Tuning a minibinder against a RICIN domain protein

The target is a RICIN domain-containing protein from Actinoplanes, possibly one domain of it: MKRTTTTLLVLFTMGIVVSASPAGAQAGTTTGRGESVSEGSLRSLASSFRIRNNWSKLYLQNSGSISNGVDVSQHPRNTNGYQEFQEVVDGQYRTFMHVRSGLNLGINRGNTLPGAKAILANGSGAFNQDWLVVPRSGSIVELRNRGSGLCLGIYDASTAAGAVAGQFACTGGLNQGWQKIYVV

The starting binder is a helical protein of 67 residues: SPESEEEAVARITVESLLESMLVSHVDELAAEIREIVATSATYVEALARLKEWLREHGDLDPDADDQ

A model of the two together, with the target as the first chain:
Amino acid sequence: MKRTTTTLLVLFTMGIVVSASPAGAQAGTTTGRGESVSEGSLRSLASSFRIRNNWSKLYLQNSGSISNGVDVSQHPRNTNGYQEFQEVVDGQYRTFMHVRSGLNLGINRGNTLPGAKAILANGSGAFNQDWLVVPRSGSIVELRNRGSGLCLGIYDASTAAGAVAGQFACTGGLNQGWQKIYVV
Amino acid sequence: SPESEEEAVARITVESLLESMLVSHVDELAAEIREIVATSATYVEALARLKEWLREHGDLDPDADDQ
């Protein structure tokens, strides 16, 4: 007697989350076309965001390189092209892909202890690249790592540029609050 | 009638933006976001209204429009 939410699953698969259309939208609007540049580029831009720490108001990016295993740190907003992420659905979890590198936000070596560093890494399917997005207030969320149950934050709750991200015991504090800032 | 190029660009943008926004918003905020789109006459209008909603909530890059 597993009460299933089969209806929810159907709605999820039918609703490629676009579950609202303008009142004047036409049925059968063409989906294909010679989009030279661009349907892919438009979708990429529209789904891209910077990730801002609710305490420091600084933005996550790669720390130096775009190589597998690079640290993730916070920095002032800039236009260097290294602060954009996209969110990919994986069941109840999300992966956050760093757009410039194609690497995923994860925890170093699948470490499950508080203080383990956040990194950008090749997609692997491992739980340390899966995040539960937990709403707080407004558009602020906390990000809980699937592999450890710990929350993404900045070391020492620092407000300094260059301070590194890691996972820590979830406190509800502003340092562990994050906001998607769209660039569309 | 055929969708204009401007409307097609807006539609693709709205579809992708909405999908991303709704991942993080549940309950009443999600309802607000969907209502904006549902009450718009076109995707061009929906996009403009969604961007204003994002701006009002501090969720839009201040230089996204290159003010």

The target's site combines a helical stretch around Leu42 and Arg43, the region from Pro135 to Ser139, and the chain's end, from Gln179 to Val184. Structures here are modeled, and every effect on binding is a prediction drawn from them. Each candidate is built on and compared with the template, the best design so far.

What does Val26→Asp do to binding strength? The binder's Val26 sits in a loop, grazing the target's Pro135. Predicted strength falls sharply, and the mutation is dropped. Asp26 finds no lasting partner, and the binder moves, loosening the first helix's hold on the target's Arg43 and Ser47. An unpaired charge may be costly here.

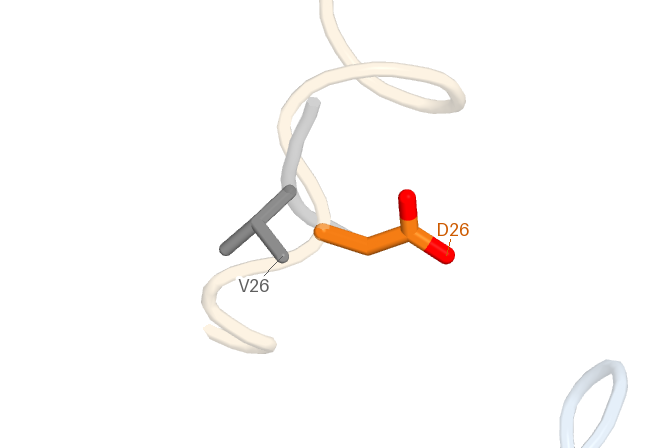
Val26→Asp, with the old side chain gray and the new one orange; target residues, blue in these close-ups, are too distant to appear. Here and below, any dashes link polar atoms that lie close in one sampled model; the text follows the consensus of the predictions, so the two can differ.

Is Leu60→Ile good or bad for binding? This binder loop residue rests against the target's Tyr182. Very bad, by prediction, so leucine stays. The candidate cannot be placed reliably on the target. Isoleucine is just as greasy but branches nearer the backbone, which may distort a loop whose Asp59 and Asp61 hydrogen-bond to Tyr182's backbone.

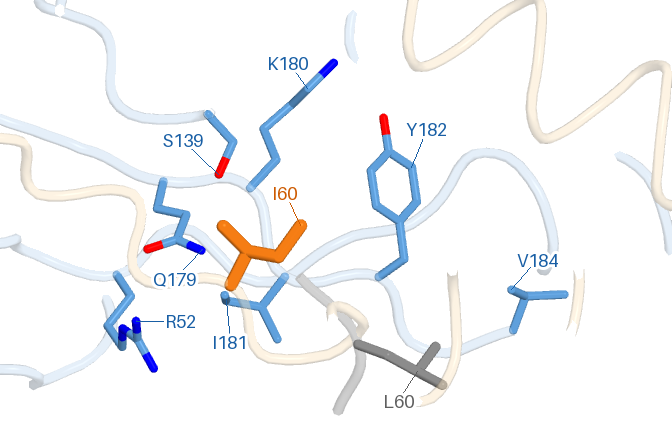
Leu60→Ile, with target residues including Gln179, Ile181 and Tyr182.

How does Ser24→Tyr affect complex formation? Ser24, in the binder's first helix, hydrogen-bonds to the target's Lys180. The complex is predicted to be disfavored, and serine is retained. The ring reaches the target's Val133, Val141 and Lys180, but the serine's bond is gone and the binder's Ser20 rearranges its contacts. The extra bulk probably disturbs a close polar fit.

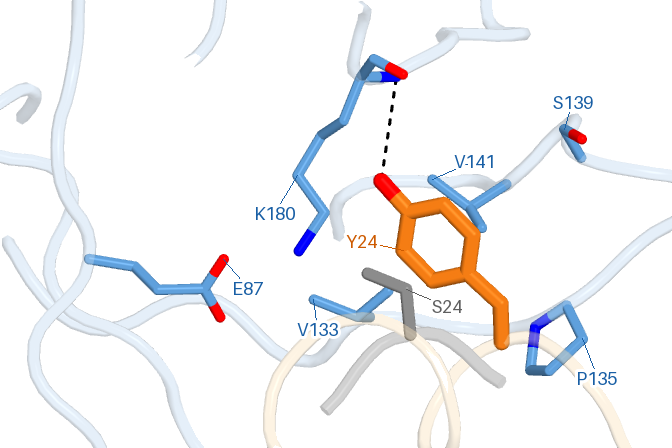
Ser24→Tyr, with target residues including Val133, Val141 and Lys180.

Is Leu17→Thr likely to make the binder stickier? Leu17, also in the first helix, lies against the target's Tyr182 and Val184. No, it is expected to be far less sticky, and the template stands. No trustworthy binding arrangement emerges. Threonine is shorter, more polar and less suited to helices, so it probably cannot cover this hydrophobic patch.

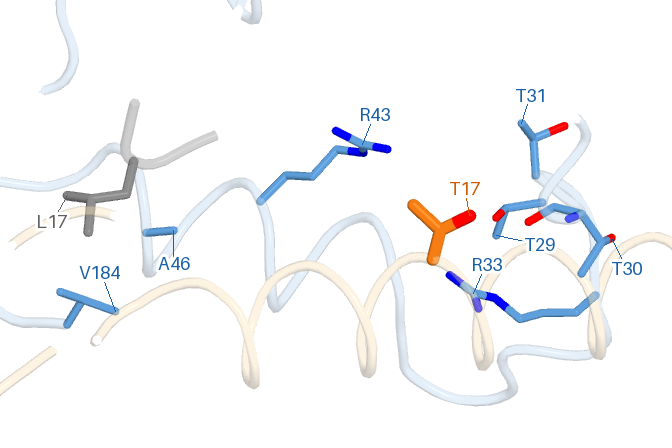
Leu17→Thr, with target residues including Arg43, Ala46 and Val184.

Is Ser16→Ala a good idea? The binder's Ser16 touches and hydrogen-bonds to the target's Arg43. It is: predicted affinity rises, and this candidate becomes the template. Ala16 still meets Arg43, without the bond. Alanine favors helices, which may be worth more than that polar link.

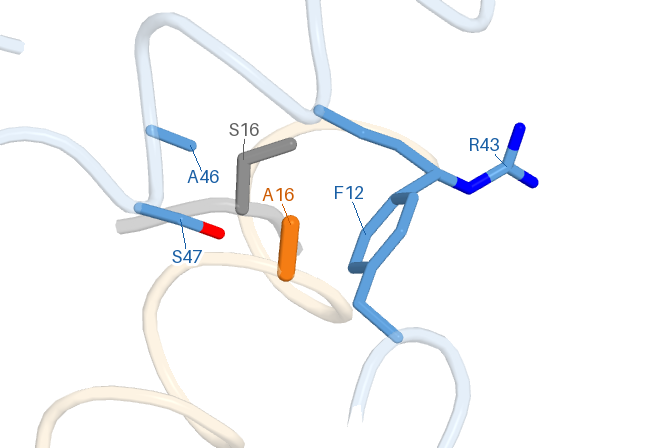
Ser16→Ala, with the target's Phe12, Arg43, Ala46 and Ser47.

With Ala16 in place, what is the impact of Val26→Asp? Here the binder's Val26 has no consistent partner. Computed binding strength drops steeply, so valine remains. Asp26 is again unpaired, the binder shifts, and its Asp61 leaves the target's Val183. The repeat suggests that the acid itself is unwelcome, though no direct contact explains why.

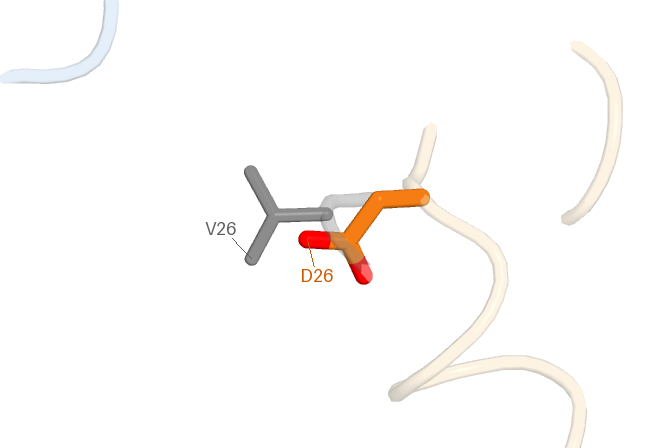
Val26→Asp, with no target residue near enough to draw.

Does Thr13→Gly + Val37→Ile help or hurt? The binder's Thr13, in the first helix, brushes the target's Leu42, Ala46 and Val184, while Val37, in the second, meets the target's Ala20, Ser21 and Pro22. The pair is predicted to hurt badly and is discarded. The model offers no dependable placement. Glycine may weaken the helix, or isoleucine may crowd its neighbors; the effects cannot be separated.

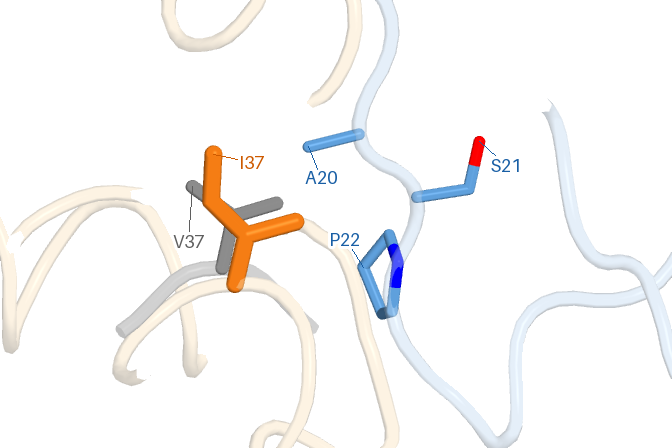
Val37→Ile, with the target's Ala20, Ser21 and Pro22.

What happens to complex formation with Leu29→Asn? Leu29, in the binder's second helix, makes no regular contact with the target. Formation is predicted to be favored, and the template takes on Asn29. Its amide hydrogen-bonds to the backbone of the target's Gly138. The binder also resettles, bringing Thr13 against the target's Ala46, Glu19 against Val89, and Ser20 into a bond with Glu87. Either the new amide bond or the reseating could account for the gain.

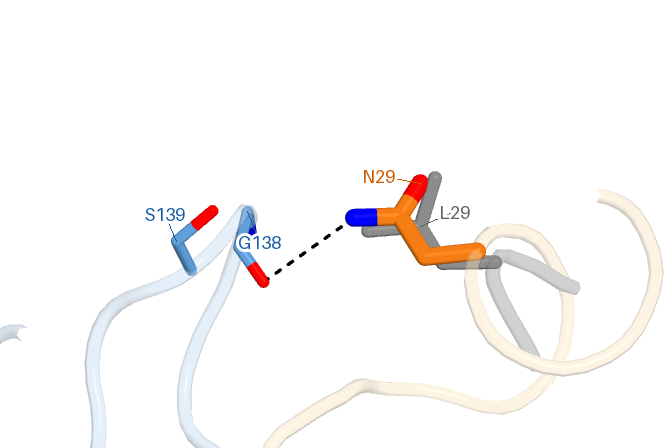
Leu29→Asn, with the target's Gly138 and Ser139.

Would Val14→Arg give a stickier binder? Val14 belongs to the binder's first helix and has no settled target contact. No, predicted binding is much weaker, and valine is kept. The complex has no credible modeled arrangement. Interface contacts do not explain this; a long, charged side chain may upset the binder's own fold.

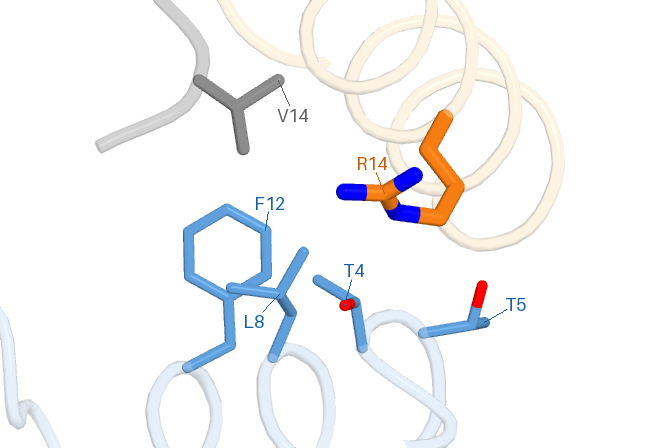
Val14→Arg, with the target's Thr4, Thr5, Leu8 and Phe12.

Is His25→Leu a wise move? This binder loop residue touches the target's Ser139 and hydrogen-bonds to the backbone of Gly138. It hardly matters: predicted binding holds steady, and the template is unchanged. Leu25 still touches Ser139. Both it and Asn29 lack a bond to Gly138, but the binder's Val26 forms one through its backbone, perhaps compensating.

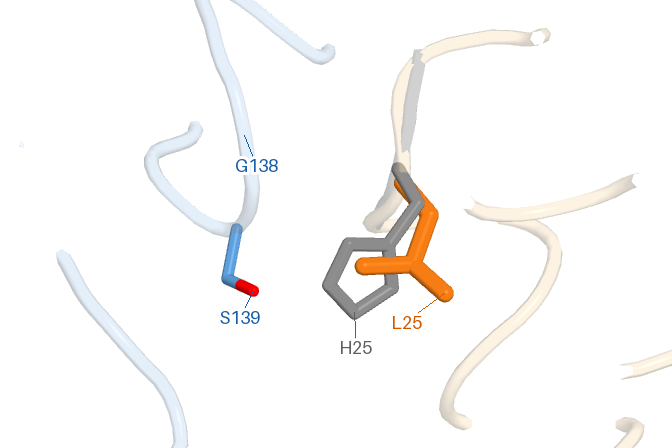
His25→Leu, with the target's Gly138 and Ser139.

How does binding strength respond to Met21→Leu? The binder's Met21, in the first helix, leans on the target's Tyr182 and bonds to it through the backbone. Modeled strength is about the same, so methionine stays. Leu21 loses the bond but keeps the packing, suggesting that either hydrophobic side chain serves. The link to the target's Gly138 again passes to the binder's Val26.

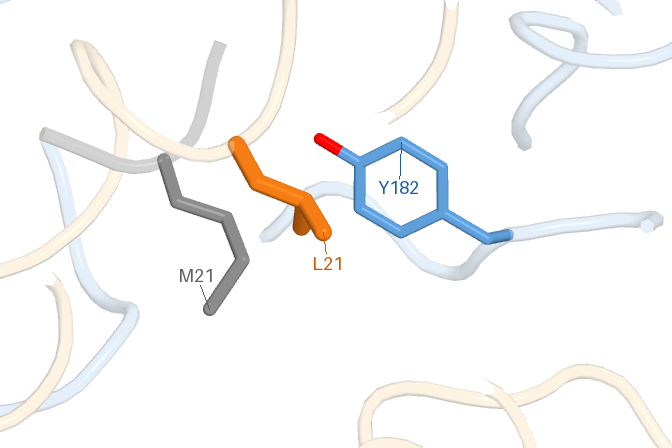
Met21→Leu, with the target's Tyr182.

Is Thr13→Met + His25→Asn good or bad for binding? The binder's Thr13 now rests on the target's Ala46, and His25 engages Gly138 and Ser139. Good, by prediction, and both mutations enter the template. Met13 spans the target's Leu42 and Ala46, while Asn25 keeps only the Ser139 contact. The binder adjusts, setting Val9 against the target's Leu42 and Val26 against Pro135 and Ser137, although Asn29 loses its hydrogen bond. Fuller hydrophobic coverage is a plausible reason, but neither mutation can be credited alone.

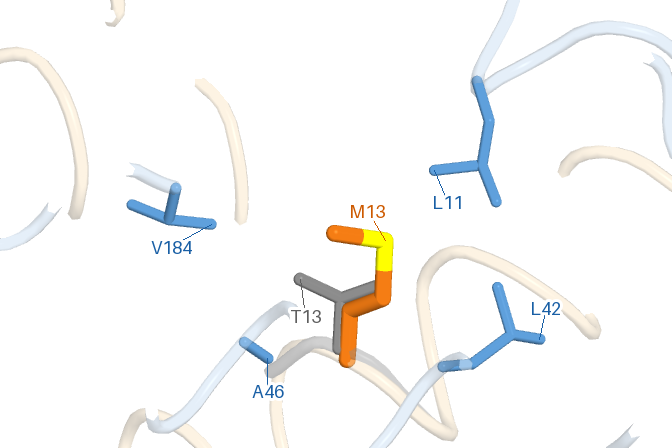
Thr13→Met, with the target's Leu11, Leu42, Ala46 and Val184.

What does Leu54→Glu mean for the complex? Leu54, in the binder's third helix, sits against the target's Tyr182. Complex formation is predicted to be strongly disfavored, and leucine remains. No convincing bound structure appears. A carboxylate in this greasy cluster would probably shed water without gaining a partner.

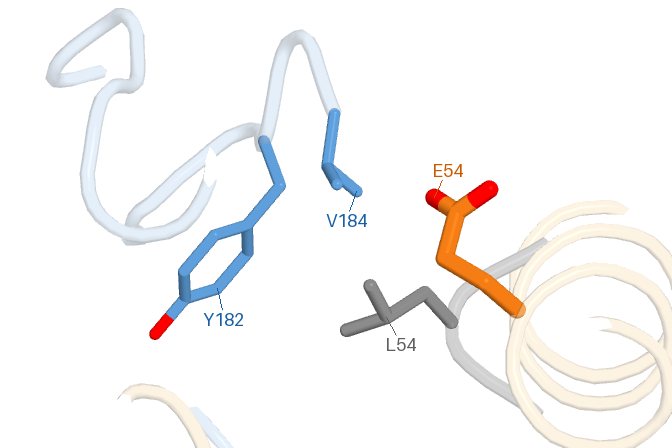
Leu54→Glu, with the target's Tyr182 and Val184.

Might Val26→Gly make the binder stickier? The binder's Val26 now contacts the target's Pro135, Ser137 and Gly138, with a backbone bond to the last. No, predicted stickiness is essentially unchanged, and the template keeps valine. Gly26 only skims Pro135 and Gly138, but the binder's Asn25 bonds to the target's Ser139 and Asn29 regains Gly138. The earlier aspartate results thus seem to reflect added charge more than lost valine, though the templates differ.

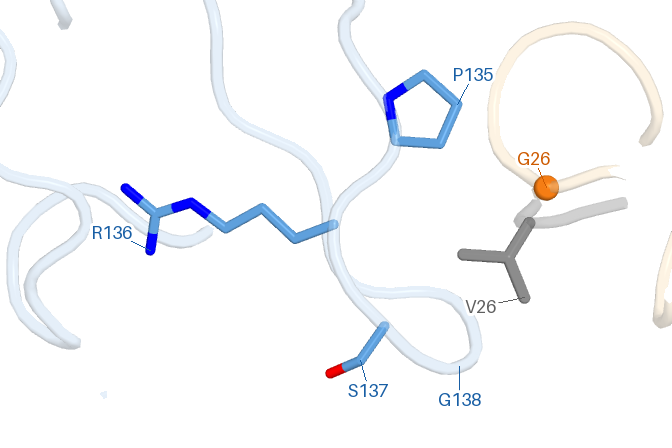
Val26→Gly, with the target's Pro135, Arg136, Ser137 and Gly138.

Is Glu3→Gln a good idea or a bad one? Glu3, near the binder's N-terminus, has no persistent contact in this template. Neither, really: expected affinity stays level, and the mutation is not adopted. Gln3 is equally unengaged, so this charge probably matters little.

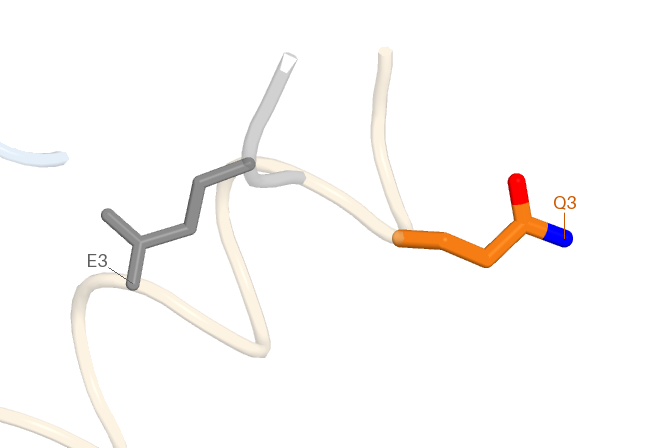
Glu3→Gln, with no target residue close enough to show.

The best design carries Thr13→Met + Ser16→Ala + His25→Asn + Leu29→Asn. It is predicted to bind far better than the starting binder, with a confidently modeled interface: SPESEEEAVARIMVEALLESMLVSNVDENAAEIREIVATSATYVEALARLKEWLREHGDLDPDADDQ

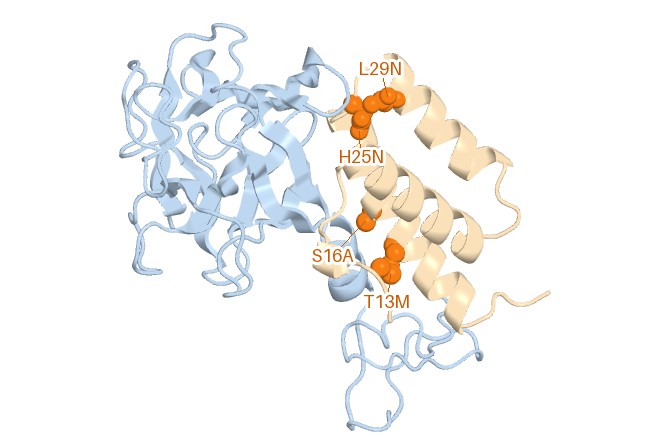
The final complex, with the target pale blue, the binder pale orange and the changed side chains as orange spheres.

What does this target want from a binder? The predictions favor hydrophobic side chains around its Tyr182: leucine at binder positions 17 and 54, and methionine or leucine at 21. Leucine is also preferred to isoleucine at 60, although it has no steady target contact in the final model. The binder's Val9, Ile12 and Met13 cover the target's Leu42, and alanine at 16 suits the spot beside Arg43.

Polar contacts complete the modeled interface. The binder's Ser20 and Ser24 bond to the target's Lys180, Asp59 bonds to Ser139 and Gln179, Asp61 pairs with Arg50 and Arg77, and Asp63 also pairs with Arg77. Of these, only Ser24 is tested, and it fares better than tyrosine. Near the target's Gly138, the predictions favor asparagine at binder position 29 and tolerate several uncharged residues at 25 and 26. They argue against charge from Arg14, Asp26 or Glu54, against threonine at 17, and against combining Gly13 with Ile37.